Client: The target is a bacterial tRNA-specific adenosine deaminase: MKREGYINWDQYFMGVAILSAMRSKDPVTQVGACIVNKRNRIVGIGYNGFPYGVEDDNYNWGKNDQWLDSKYPYVVHAEPNAILNATVPLDDSTLYVTLFPCNECAKLIIQSGIKEVVFMEDKYHERDSFVASRRMFDSSGVTYRQLDKVEVTLT

The starting nanobody, numbered sequentially, is: QVQLQESGGGLVQAGGSLRLSCAASRSGFDIDTVNWYRQPPGMQRELVATILSGYLIVYADSVKGRFTISRDRARNTVYLQMNSLKPEDTGVYYCNALSEDEEGGEILEYWGQGTQVTVSS

Predicted starting complex, target first:
């Protein structure tokens, strides 16, 4: 008799996205992303962080009065990082992401050929940039669905 | 404008329990990233526990296994359950909430006034 209680694919791939988010140095918002093809293979992962070769030690991740000294002009979101880390076409793939995508990330998701977004948190649901994301997904045929909370613990 | 209010502190015997609460004074501010700090008598403030983005939890080594941080999204409140309390846990406990403004250009930081926890031997 095979073991019962093994996790399903949604839990598994969201768990990978959560583990990716644990790499983020952001003290406020940590996001992880995991892109999966039709054969249940992970083809891209990412988290929010500075571009390669841009030293985050030179900038303030926390509260700062000066925009140019802060994280904001430099940090790349998890979704762009996951898309750019993929070495294969992303047509018809599924994106698992820990936080619903903003409008800038939604543009890239659509242009990459991703067709489904599975998200966990939707804390900015009412904000205009996130309303814009839903409008673009709806118009382009990208589906999106919220997954029940998945928890991953490292001890 | 936005103010955090801690509650649940007090005097307790060693081995006892307390539950601290951190609630925002106004609706419309989502408590998603919350740090609990404590300041022991005559010492600097130290980080105790963090809930990040509503789902990532980190504890200081000194409280692992004894303290549990949790979030009630419906009440917009973060709790710190403190079990097996020791005299060394005595101090003023502060909650600190971090958020980002809608335009993404600024971190907003809020502090509570603190709640006293005293653990007697």

All structures and binding outcomes here are computed from models of the complex, not measured.

What does S53R do? In CDR2, Ser53 hydrogen-bonds to the target's Gln30 and the backbone of Val28.

Consultant: It is expected to enhance affinity and becomes the baseline. Arg53 gives up those bonds, but rests against target Thr29 and forms a salt bridge with Glu121. That charge pairing probably outweighs having the target's positive Lys123 nearby.

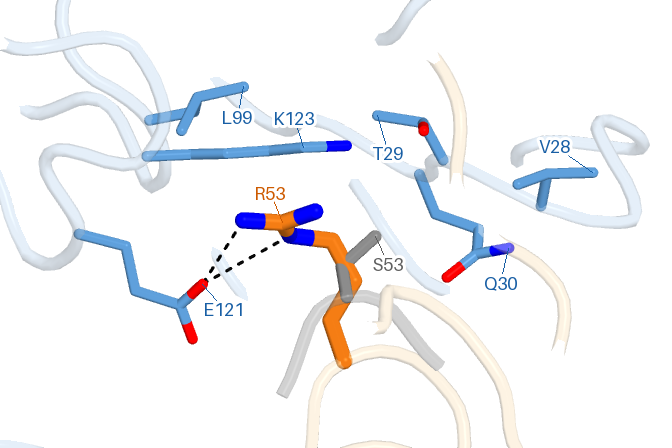
S53R near target Thr29, Gln30, Glu121 and Lys123, with the old side chain gray, the new one orange and target residues blue. Only one of the repeated predictions is pictured each time, with dashes for its possible hydrogen bonds; some don't hold up in repeat predictions, and the text doesn't count them.

Client: What about T33R+R53K+E100L+I107R? Thr33 in CDR1 bonds to the target backbone at Pro27 and Val28, and Arg53 pairs with Glu121. In CDR3, Glu100 engages target Thr29, Lys71 and Tyr72, while Ile107 lies against Val28, Gly62 and Lys63.

Consultant: Predicted affinity decreases sharply, and no reliable pose emerges. Leucine cannot reproduce Glu100's salt bridge or side-chain hydrogen bonds, but any of the four mutations could contribute.

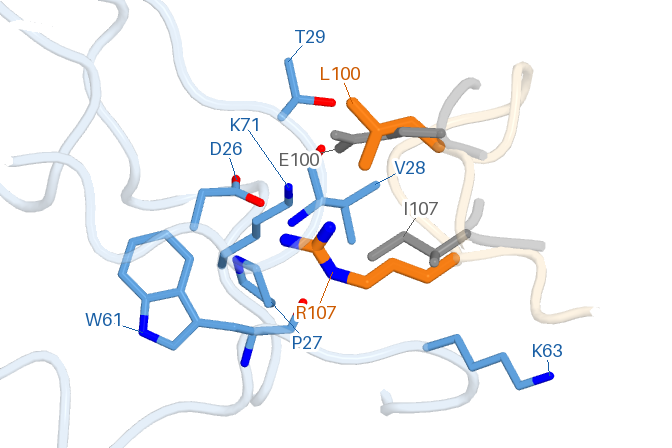
E100L and I107R, laid onto the earlier pose, near target Val28, Thr29, Lys63 and Lys71.

Client: And G105E? Gly105 in CDR3 only grazes target Tyr72.

Consultant: It is predicted to be deleterious. Glu105 adds no real contact, while binder Asp101 loses its salt bridge to target Arg127, and Glu100 its backbone bonds to Lys123 and Tyr124. The loop may need glycine's flexibility.

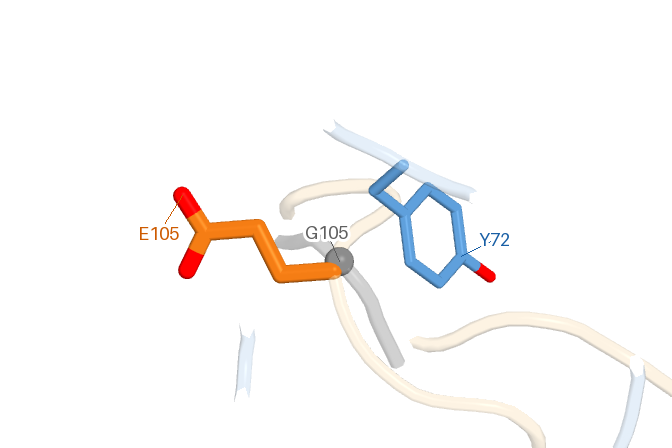
G105E beside target Tyr72.

Client: How does D30Q+Y55G+E100H+I107N fare? Binder Asp30 touches target Lys123, and Tyr55 contacts Ile18, Met120 and the Gln30 backbone. Glu100 and Ile107 sit as before.

Consultant: This mutant is far inferior by the score, with no dependable placement on the target. It removes an aromatic ring, two negative charges and a hydrophobic side chain together, so the cause cannot be isolated.

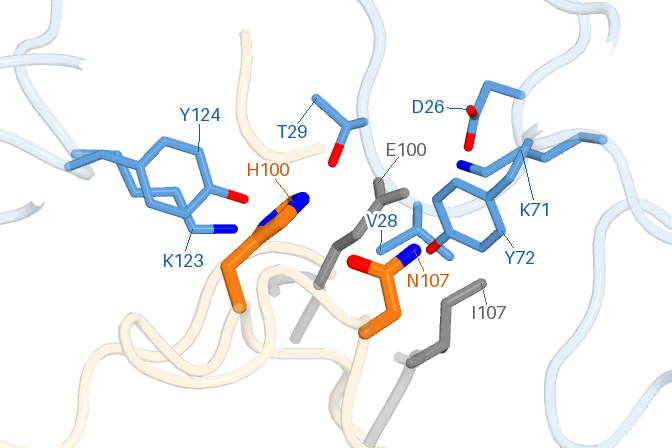
E100H and I107N, laid onto the earlier pose, near target Val28, Thr29, Lys71 and Tyr72.

Client: What about L56I? Leu56 in CDR2 leans on target Met22 and Gln30.

Consultant: It is predicted to be neutral, so the baseline stays. Ile56 keeps Met22 and trades Gln30 for Ala21. This nonpolar face of a target helix seems to accept either shape.

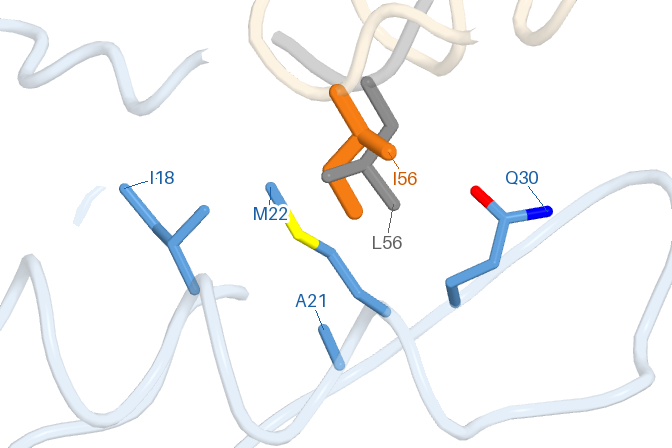
L56I near target Ile18, Ala21, Met22 and Gln30.

Client: And G54I? The backbone of Gly54 in CDR2 hydrogen-bonds to target Lys149.

Consultant: Predicted affinity increases, and Ile54 is carried forward. It nestles against target Ala21 and Met22, while binder Tyr55 shifts from Ile18 toward Lys149. Covering hydrophobic surface that glycine cannot reach is the likely benefit.

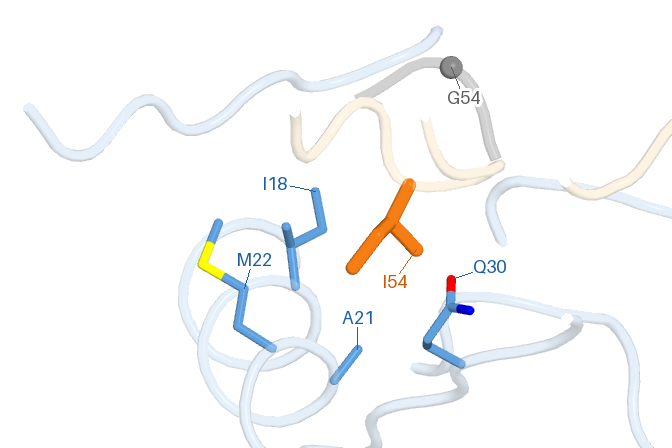
G54I near target Ile18, Ala21, Met22 and Gln30, with the old binder laid onto the new pose.

Client: What does G105E do on this baseline? Gly105 still just brushes target Tyr72.

Consultant: It is expected to hurt. Glu105 hardly touches Tyr72 either, and the binder sheds the same bonds from Glu100 and Asp101 as before. Another acid may be awkward in an already acidic loop.

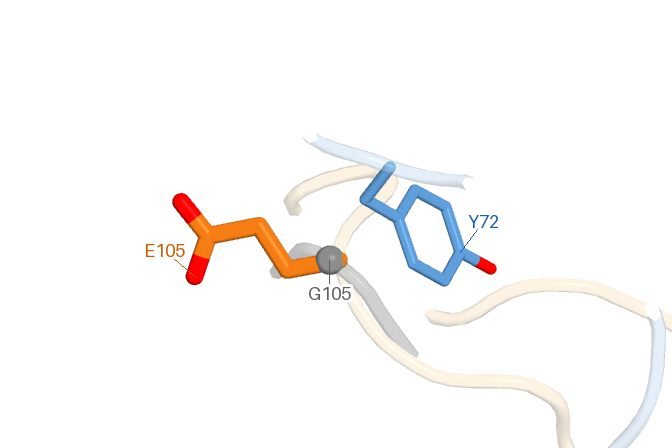
G105E next to target Tyr72.

Client: How about I107L? Binder Ile107 now rests on target Val28 and Gly62.

Consultant: It is expected to reduce affinity greatly. Leu107 keeps both contacts and adds Lys63, so local packing does not explain the drop. However, binder Glu102 loses target Tyr124, and Glu103 loses Arg127 and Ser129. Perhaps branching next to the backbone, which leucine lacks, helps shape CDR3.

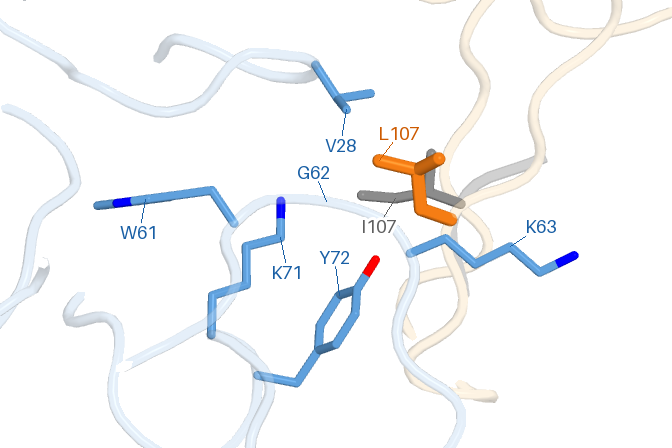
I107L near target Val28, Gly62, Lys63 and Tyr72.

Client: What about L52N+L56I+E106K+I107V? In the binder, Leu52 touches target Gln30, Leu56 touches Met22, the Glu106 backbone bonds to Tyr72, and Ile107 contacts Val28 and Gly62.

Consultant: The combination is predicted to be beneficial and becomes the baseline. Asn52 hydrogen-bonds to target Gln30, Ile56 covers Ile18, Ala21 and Met22, and Lys106 retains the backbone bond. Val107, branched like isoleucine, adds Lys63, Tyr72 and a backbone bond to Asn64. Binder Ile54 moves onto target Thr98 and Met120, and Arg53 loses its salt bridge. No single mutation can take the credit, and L56I alone made no predicted difference earlier.

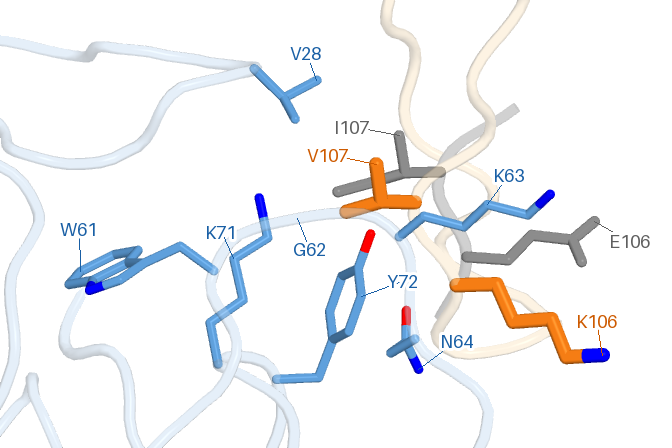
I107V and E106K near target Val28, Gly62, Lys63, Asn64 and Tyr72.

Client: And T33A? Binder Thr33 sits against target Val28 and hydrogen-bonds to its backbone.

Consultant: Predicted affinity is essentially unchanged, and Thr33 stays. Ala33 only skims target Pro27 and Val28. The hydroxyl appears dispensable, though new bonds from binder Glu100 and Asp101 may compensate.

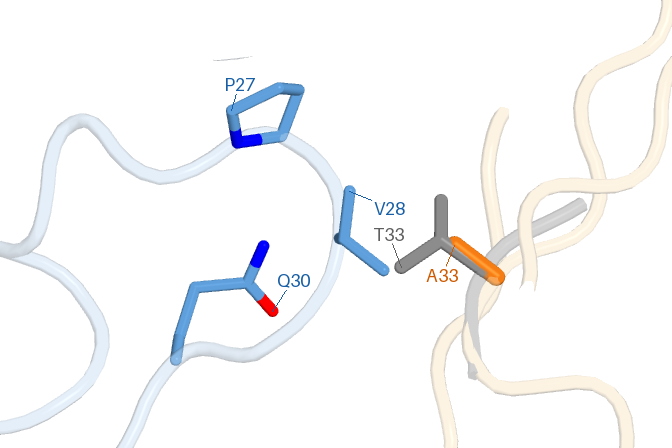
T33A near target Pro27, Val28 and Gln30.

Client: What does L108Y do? Leu108 in CDR3 has no lasting contact with the target.

Consultant: It is expected to help, and joins the baseline. Tyr108 makes no stable contact either, but binder Arg53 regains its salt bridge to target Glu121, Asp101 pairs with Arg127, and the Glu100 backbone bonds to Lys123. Any benefit is presumably indirect, perhaps through support of the loop.

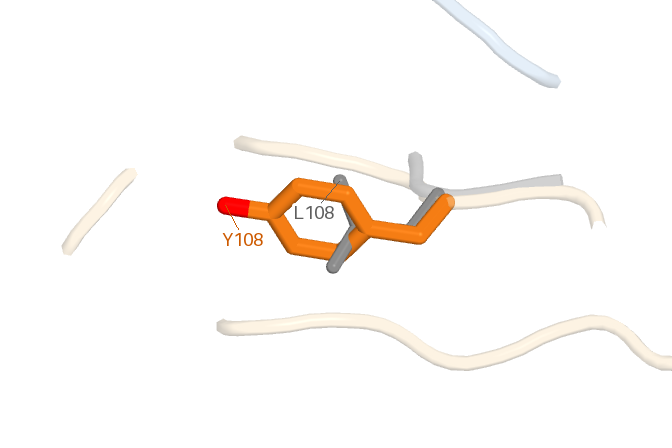
L108Y, with no target residue close enough to be drawn.

Client: What about G105E now that the Gly105 backbone bonds to target Asn64?

Consultant: The mutant is inferior by the score. Glu105 keeps that bond, but binder Glu102 loses its hydrogen bonds to target His77 and Tyr124. The salt bridge from Asp101 to target Arg127 breaks, as on both earlier baselines, again suggesting a disturbed loop.

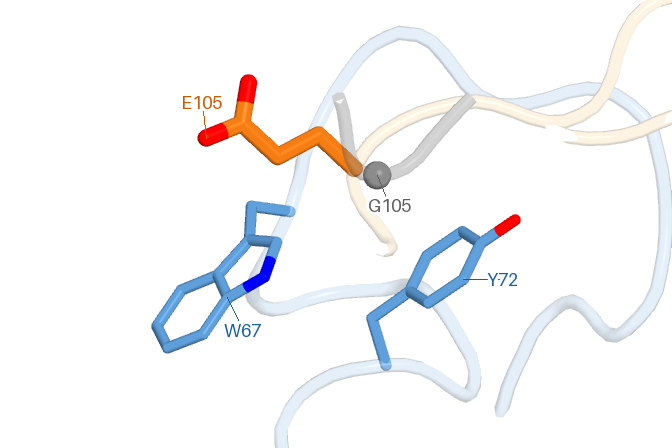
G105E near target Trp67 and Tyr72.

Client: And I54E? Binder Ile54 lies against target Thr98 and Met120.

Consultant: Predicted affinity decreases. Glu54 touches target Met120 and Glu121, and binder Arg53 loses its salt bridge. An acid beside Glu121 probably brings repulsion and covers the nonpolar surface less well.

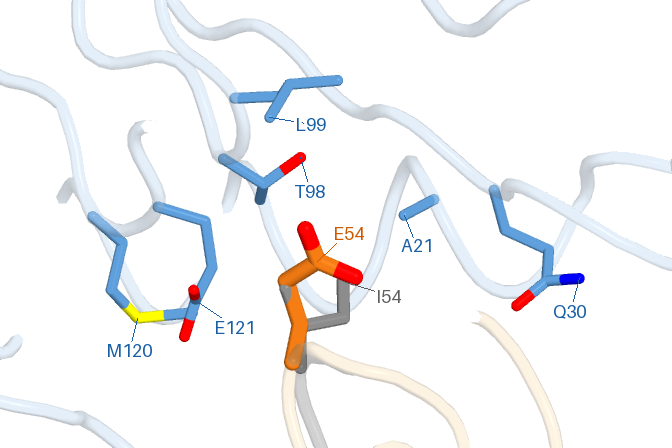
I54E near target Thr98, Met120 and Glu121.

Client: How does S99L fare? Ser99 in CDR3 makes only glancing contact with target Val28.

Consultant: The predicted effect is neutral, so serine remains. Leu99 merely brushes target Val28 and Lys123, apparently burying too little surface to matter.

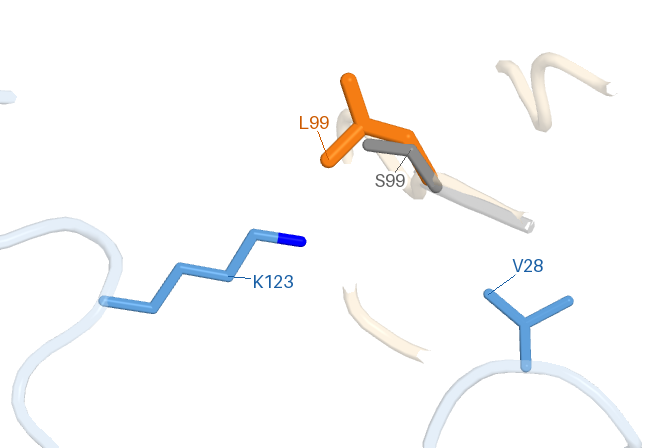
S99L near target Val28 and Lys123.

Client: What about T33F+E100H+E102N+K106I? Binder Thr33 bonds to the target backbone at Pro27 and Val28, Glu100 to Thr29, Lys71 and Tyr72, and Glu102 to His77 and Tyr124. The Lys106 backbone bonds to Tyr72.

Consultant: It is expected to hurt severely, and the model settles on no trustworthy pose. All three mutants with that problem replace Glu100, which suggests it is an anchor, although it is never changed alone.

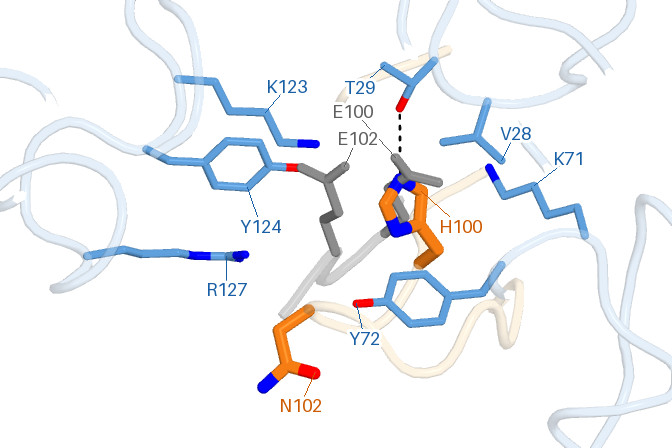
E100H and E102N near target Thr29, Lys71, Tyr72, Tyr124 and Arg127.

Client: And L98V? Leu98 in CDR3 covers target Pro27 and Val28.

Consultant: It is expected to reduce affinity. Val98 reaches only Val28, and hydrogen bonds from binder Thr33, Glu103 and Gly105 disappear. Valine seems too short to cover this target loop.

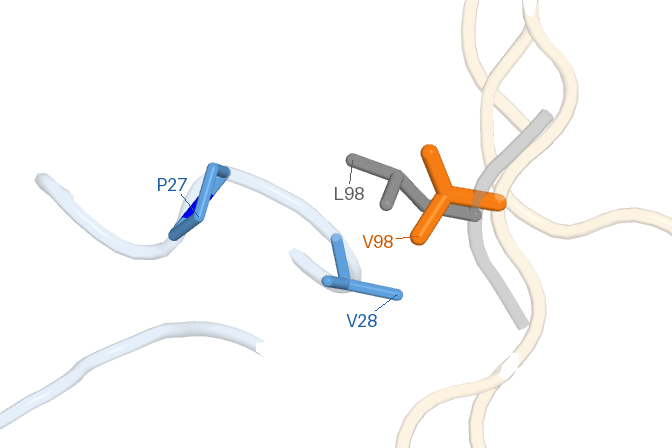
L98V near target Pro27 and Val28.

Client: Which design is best overall?

Consultant: The one carrying L52N+S53R+G54I+L56I+E106K+I107V+L108Y. It is far superior to the start by the score, and its interface is modelled with confidence.

Its sequence is: QVQLQESGGGLVQAGGSLRLSCAASRSGFDIDTVNWYRQPPGMQRELVATINRIYIIVYADSVKGRFTISRDRARNTVYLQMNSLKPEDTGVYYCNALSEDEEGGKVYEYWGQGTQVTVSS

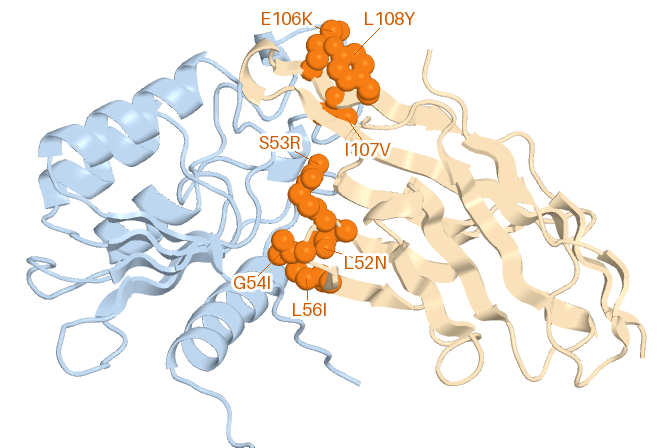
The whole final complex, with the target pale blue, the binder pale orange and side chains that differ from the start as orange spheres.

Client: What does this target want from a binder?

Consultant: In CDR2, the predictions favor Arg53 facing target Glu121, with hydrophobic Ile54 on Thr98 and Met120. Either leucine or isoleucine at binder position 56 suits the helix around target Met22. Asn52 offers target Gln30 a hydrogen bond, though its own contribution is unresolved.

In CDR3, they favor Leu98 over target Pro27 and Val28, and isoleucine or valine at 107 against Val28 and Gly62. A polar network surrounds these contacts: binder Glu100 engages target Thr29, Lys71 and Tyr72, Asp101 and Glu103 pair with Arg127, and Glu102 bonds to His77. Gly105 and Tyr108 appear to help through the loop's shape, while binder position 33 tolerates alanine and 99 tolerates leucine.

The predictions argue against glutamate at binder position 54 or 105, valine at 98 and leucine at 107, and, less certainly, against replacing Glu100.